User: What chemical problem does this site on Lactobacillus segregation and condensation protein B pose for a minibinder?

Expert: It mixes a hydrophobic patch of leucines and phenylalanines with asparagines and arginines, so a binder has to cover greasy surface while accommodating polar neighbors. All structures and outcomes here are computed predictions, not laboratory measurements.

User: Here are the sequences.

Target: MNFEAVFESLLFLAGEDGIEVEKLTKTYQLSDEDALSYMIKLQKLYKNDENRGLEIVEVDQTFFMKTKGELAPQIDLFLEKYMGKGLSNSELNTLAIVAFRQPIMRVQVDELRGVNSAQILHNLEAKKMIRSTKSNAPGRPKVYRTTSYFLQYFDLKNLRELPTLQTQQKDEKQKELF

Starting binder: SELAERARRIFRVMFPEEVEDFERLVEKYEAMGEEALERLLEDLKDIQRIKYHLLVKLGRGEEVKEPYEDVLRR

Backbone model:
């Protein structure tokens, strides 16, 4: 089986969600070493060809295909005109989660999305909507927050403009016996 | 459970592209108990309201407009 071609096709289909190496090893009965070698070959192929508009990146053992960063200004012209400022529905879901629960780790984002968020968080960070820092918790895990650019992009004066209904909120939960 | 059915309905409306994955999420929270599932439901409502606000700012508010209010009441 031509695994290099199969993995390339999977990266295309997975889009922003990417492909976890563990799923490739389980699906195709490959060692971690073999699965990684195919991905690394693909990564080098795209990186070394200046005439390709795509690159393959790895975040936390998840590989995904994205547009090369230097092309963003030209691509954003089209996306802003035809696709509503270039944020996908999945990116908006994830951005709302970060805005709601920041500072937040990827594992916590995954818990609220039910899917792996490594690629989407990377994309949002590349788009400058969020940033990561090391937390003060044991192990110093990476945590994500929205940025000043996020506020500017959505024309928000501050985060308090966003609705929050976390506390005391639900009249339905306050269904009282009268 | 009744809370799990409410959460599933909300998920289908709010995150239609992620439908297959929310079943695992709801089952996980349901196994943790009703309090955990209730917190998930409240978090989803808050997240949805933030997402809707962001969509309105982008001029895309009509993408999810009508179902949100009905789903949040259920």
């Amino acid at each position: 089986m031509n695994f290099e071609a199969v993995f390339e096709s999977l990266l295309f289909l997975a889009g922003e969600d990417g492909i976890e190496v563990e799923k490739l090893t389980k699906t195709y009965q490959l060692s971690d070493e073999d699965a990684l070698s195919y991905m690394i070959k693909l990564q080098k192929l795209y990186k070394n060809d200046e005439n390709r508009g795509l690159e393959i990146v790895e975040v936390d053992q998840t590989f995904f295909m994205k547009t090369k960063g230097e092309l963003a200004p030209q691509i954003d012209l089209f996306l802003e005109k035809y696709m509503g400022k270039g944020l996908s529905n999945s990116e908006l879901n994830t951005l709302a989660i970060v805005a709601f629960r920041q500072p937040i780790m990827r594992v916590q984002v995954d818990e609220l999305r039910g899917v792996n968020s490594a690629q989407i968080l990377h994309n949002l960070e590349a788009k400058k909507m969020i940033r990561s820092t090391k937390s003060n918790a044991p192990g110093r895990p990476k945590v994500y927050r929205t940025t000043s650019y996020f506020l500017q992009y959505f024309d928000l004066k501050n985060l308090r403009e966003l609705p929050t209904l976390q506390t005391q909120q639900k009249d339905e939960k306050q269904k009282e016996l009268f | 459970s009744e809370l799990a059915e409410r959460a599933r309905r909300i998920f289908r409306v709010m995150f239609p592209e992620e439908v297959e994955d929310f079943e695992r999420l709801v089952e996980k929270y349901e196994a943790m108990g009703e309090e955990a599932l209730e917190r998930l439901l409240e978090d989803l409502k808050d997240i949805q309201r933030i997402k809707y606000h962001l969509l309105v700012k982008l001029g895309r508010g009509e993408e999810v407009k009508e179902p949100y209010e009905d789903v949040l009441r259920r």

Where does the binder sit?

Expert: Its third helix lies along the target's L92, A96, F100 and F154, while a loop reaches toward the target's N89 and R113. This design is our first template, meaning the best so far, against which each mutant is compared.

User: Is E42R+L58A an upgrade for binding?

Expert: No, it's predicted to be a sideways move, so the template stays. Both positions are in helix 3, where 42 makes no steady target contact. L58 rests against the target's L92, Y153 and F154, whereas alanine only grazes F154, suggesting that this packing is dispensable.

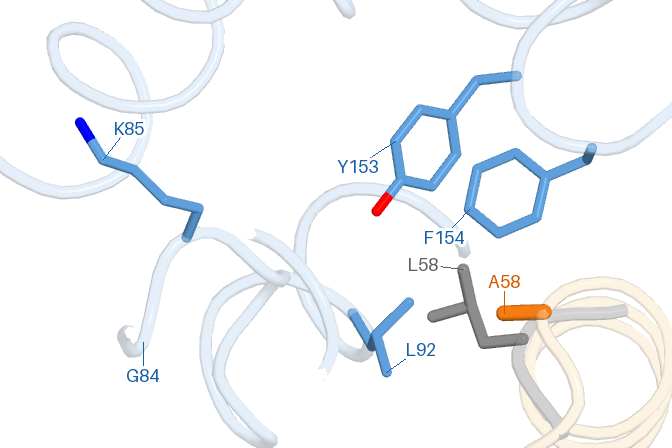
L58A near target L92, Y153 and F154, with the old side chain gray, the new one orange and target residues blue. These views use one predicted model apiece and draw its polar contacts as dashes; the text counts only contacts that most of the models share.

User: Suppose I introduce E42W+L54E. What happens?

Expert: Predicted binding drops sharply, and the pose changes. Position 42 still has no steady partner. L54, in helix 3, sits against the target's F150 and F154, but glutamate merely brushes L92. Burying a charge is costly, making L54E the likelier cause.

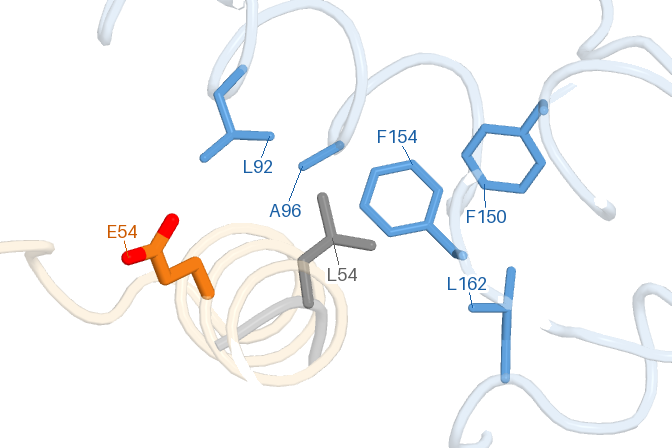
L54E near target L92, F150 and F154.

User: If F11L were the only difference, would binding remain the same?

Expert: Yes, it's expected to be about the same, and the template stands. F11, in helix 1, only skims the target's L112, so leucine gives up little in losing that contact.

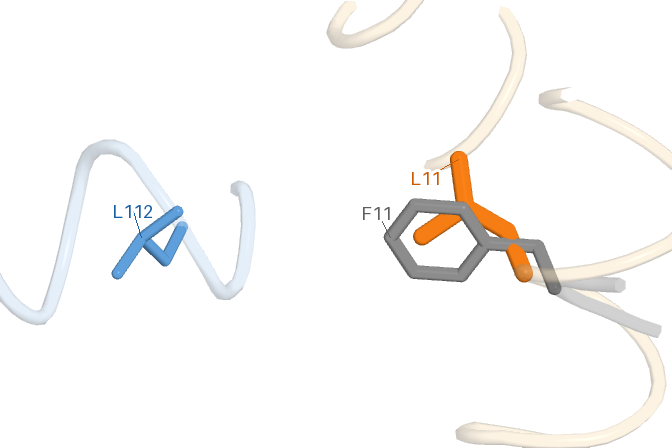
F11L near target L112.

User: Does the L54A+L58I mutant bind more tightly?

Expert: No, predicted binding is far weaker, with no reliable placement on the target. Both original leucines contact the target's F154. Since shortening 58 was tolerated earlier, lost bulk at 54 is the stronger suspect.

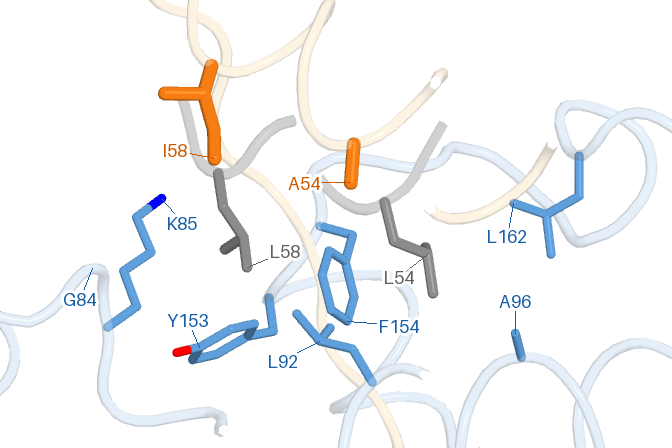
L54A+L58I laid onto the template's pose, near target L92, Y153 and F154.

User: Does E18A+L58F strengthen binding?

Expert: No, modelled binding gets much weaker. Alanine removes the salt bridge from the binder's loop residue E18 to the target's R113. F58 keeps the target's Y153 and F154 but loses L92. The missing charge pair is a plausible cause, though the larger ring could also matter.

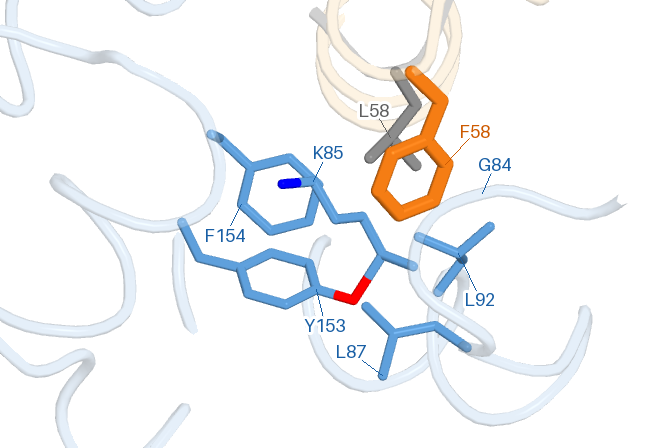
L58F near target L92, Y153 and F154.

User: Is D43K an upgrade?

Expert: No, it's a predicted downgrade. D43, in helix 3, lies against the target's F100 and forms a salt bridge with R101. Lysine loses both and contacts the target's L177 instead, probably repelled by the arginine.

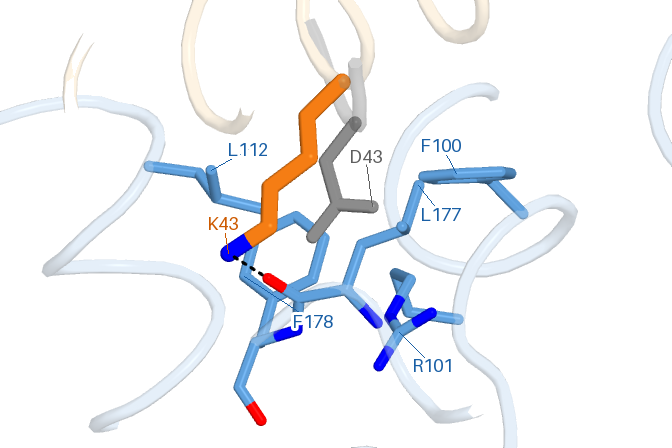
D43K near target F100, R101 and L177.

User: What happens if I introduce E42R+K51Q?

Expert: Predicted binding stays put, as does the template. R42 finds no steady partner. K51, in helix 3, hydrogen bonds to the target's N89 and N93. Glutamine bonds to N93 and the N89 backbone while adding packing against L92, so the positive charge appears unnecessary.

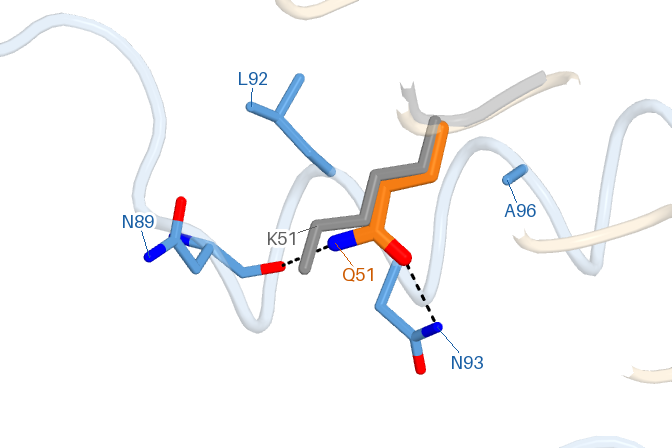
K51Q near target N89, L92 and N93.

User: With R73K alone, would binding remain the same?

Expert: Yes, essentially, according to the prediction, so it isn't kept. Neither side chain at this helix 4 position steadily touches the target. Elsewhere, the binder's E18 and L25 gain packing against the target's V115 and E111, without evident benefit.

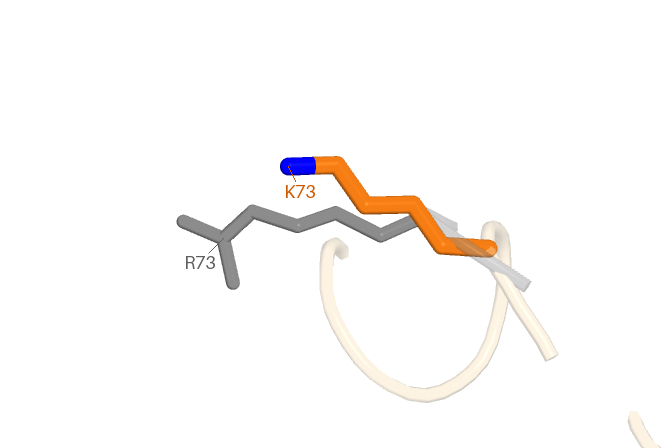
R73K with the old binder laid onto the new pose, and no target residue close enough to draw.

User: Does the D21Y+L54W mutant bind more tightly?

Expert: No, it's predicted to bind far more weakly, with no dependable pose. In the template, D21 of helix 2 rests on the target's V115. Tryptophan may overfill the space that leucine occupies beside the target's F150 and F154, but tyrosine could share the blame.

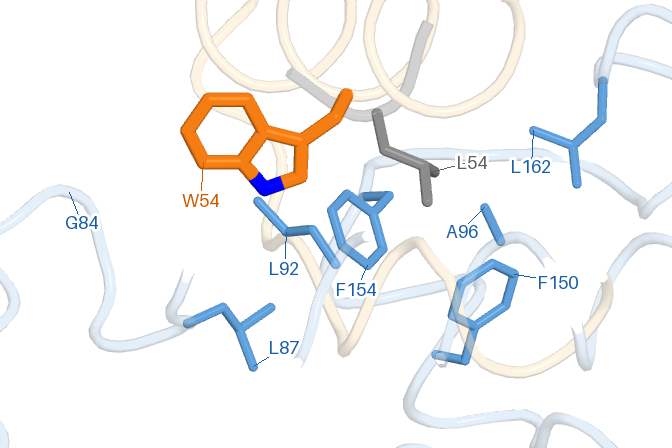
L54W laid onto the template's pose, near target L92, F150 and F154.

User: Does L25I+R60K strengthen binding?

Expert: No, computed binding stays about the same, and neither edit is kept. In helix 2, L25 grazes the target's E111, L112 and G114, while isoleucine settles against R113 and G114. In helix 4, R60's hydrogen bond to the target's L87 backbone gives way to a lysine salt bridge with E80. These exchanges may roughly cancel.

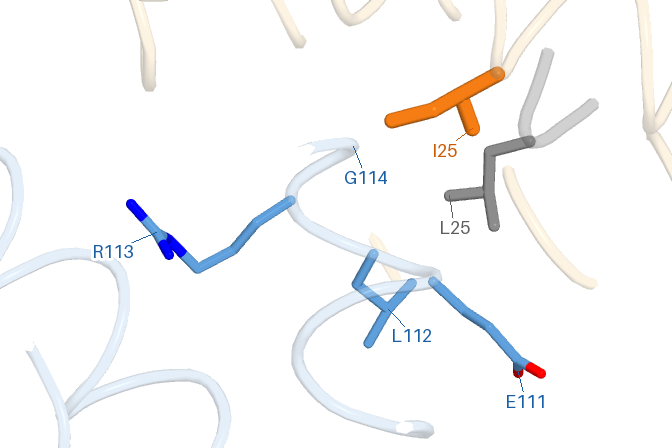
L25I near target E111, L112, R113 and G114.

User: Is F15I+K51M an upgrade?

Expert: Yes, it's a predicted upgrade and becomes the template. Isoleucine keeps loop position 15 against the target's N93. Methionine trades lysine's hydrogen bonds for packing against the target's N89, L92 and N93, and the binder's L54 also reaches L92. A flexible, uncharged chain may be easier to bury here, though neither edit is tested alone.

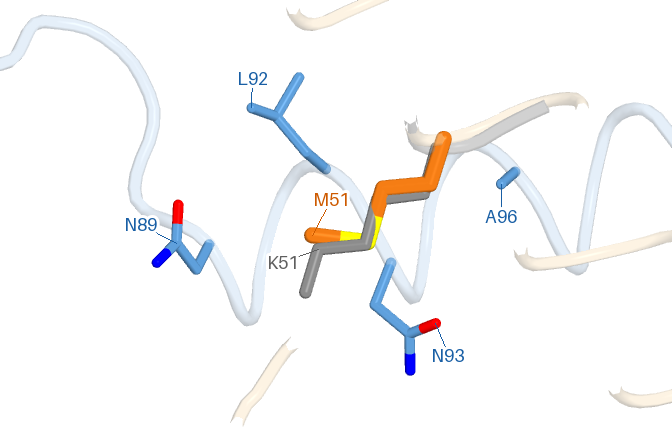
K51M near target N89, L92 and N93.

User: What happens if I now introduce L58A by itself?

Expert: Predicted binding increases, and the edit joins the template. Alanine again surrenders packing on the target's L92, Y153 and F154, barely reaching the last. However, the binder's E17 gains a hydrogen bond to S90, and its L54 meets A96. Less bulk may let the binder settle differently. The earlier neutral result involved another template and included E42R.

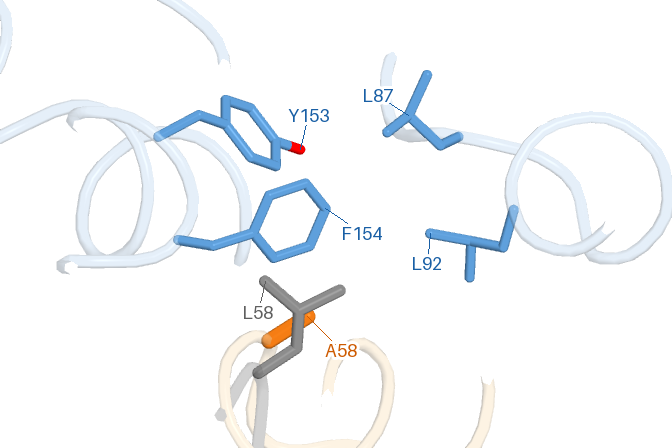
L58A near target L92, Y153 and F154.

User: If L25I+Y29W were the only difference, would binding remain the same?

Expert: No, it's expected to decrease greatly. In this template, L25 contacts the target's L112, R113 and G114, of which isoleucine keeps only G114. Y29, also in helix 2, hydrogen bonds to the target's E111 backbone, a bond tryptophan loses. The binder's M14 also loses its backbone bond to N89. Earlier tolerance of L25I points toward Y29W, without proving it.

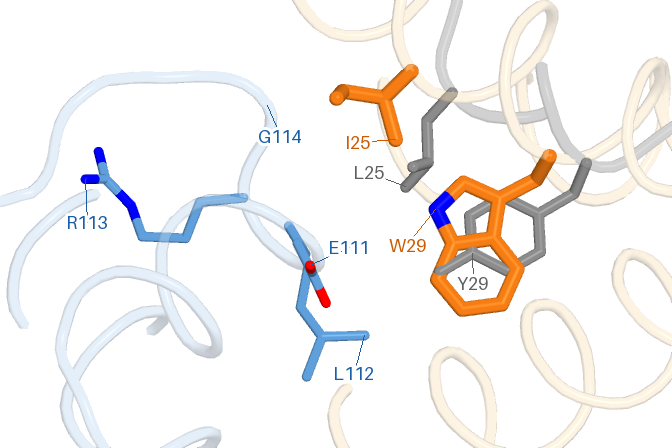
L25I+Y29W near target E111, L112, R113 and G114.

User: Does the F11Y+D43E mutant bind more tightly?

Expert: Yes, it's predicted to, and both edits enter the template. Position 11 goes from no steady contact to brushing the target's N93 and L112. E43 preserves the F100 packing and R101 salt bridge, and the binder's I15 gains contact with N89. Glutamate's longer reach may help, but the credit can't be divided.

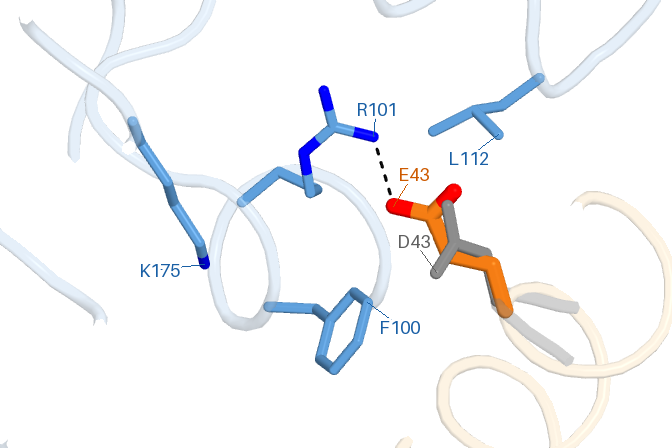
D43E near target F100, R101 and L112.

User: Does M14D strengthen binding?

Expert: No, predicted binding gets far weaker. This helix 1 residue keeps its backbone hydrogen bond to the target's N89, so the contacts don't explain the drop. Methionine may support the binder's own fold in a way that aspartate cannot.

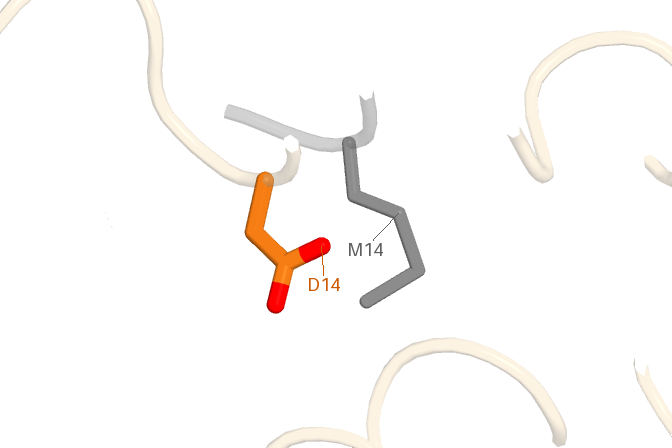
M14D, with no target residue close enough to draw.

User: Is I50N+R60Y an upgrade?

Expert: No, it's a large predicted downgrade, with no trustworthy pose. In the template, I50 of helix 3 nestles against the target's A96, F100 and L162, and R60 hydrogen bonds to N89 and the L87 backbone. Polar asparagine probably suits that greasy patch poorly, though losing arginine may contribute.

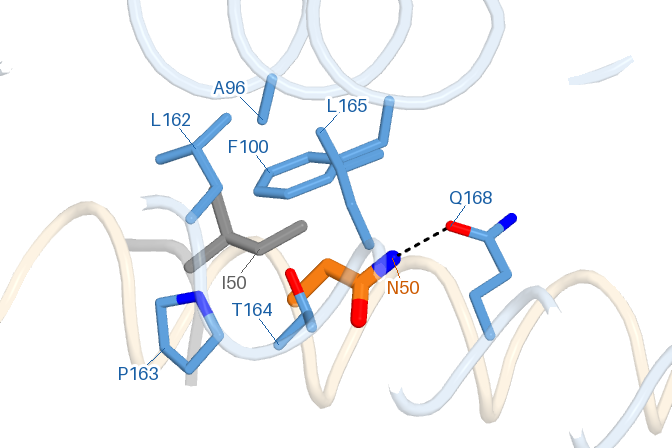
I50N near target A96, F100 and L162.

User: Which design is best overall?

Expert: The one carrying F11Y+F15I+D43E+K51M+L58A. It has a confidently modelled interface and is predicted to bind far better than the start.

Final binder: SELAERARRIYRVMIPEEVEDFERLVEKYEAMGEEALERLLEELKDIQRIMYHLLVKAGRGEEVKEPYEDVLRR

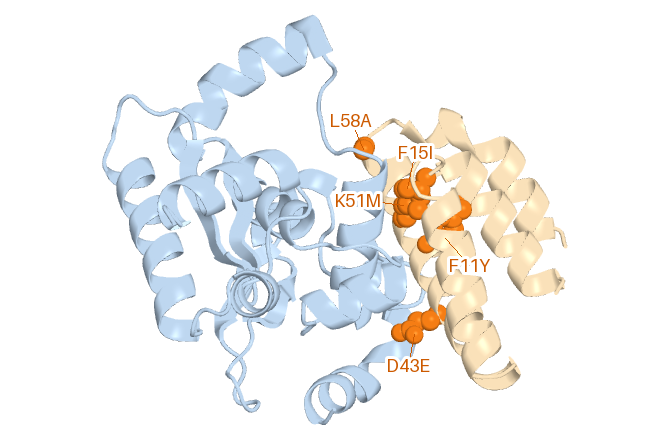
The final complex, with the target pale blue, the binder pale orange and side chains that differ from the start as orange spheres.

User: What does this target want from a binder?

Expert: The predictions favor medium-sized hydrophobic side chains along binder helix 3. I47 and I50 cover the target's A96 and F100, M51 and L55 meet L92, and L54 meets F150 and F154. Alanine is enough at 58. Around this core, they favor acids at binder positions 43 and 18, facing the target's R101 and R113, and a long basic side chain at 60.

They disfavor lysine at 43 and aspartate at 14. On the less certain evidence of paired edits, they also argue against charging, shrinking or enlarging L54, making I50 polar, removing E18's charge or putting tryptophan in place of Y29.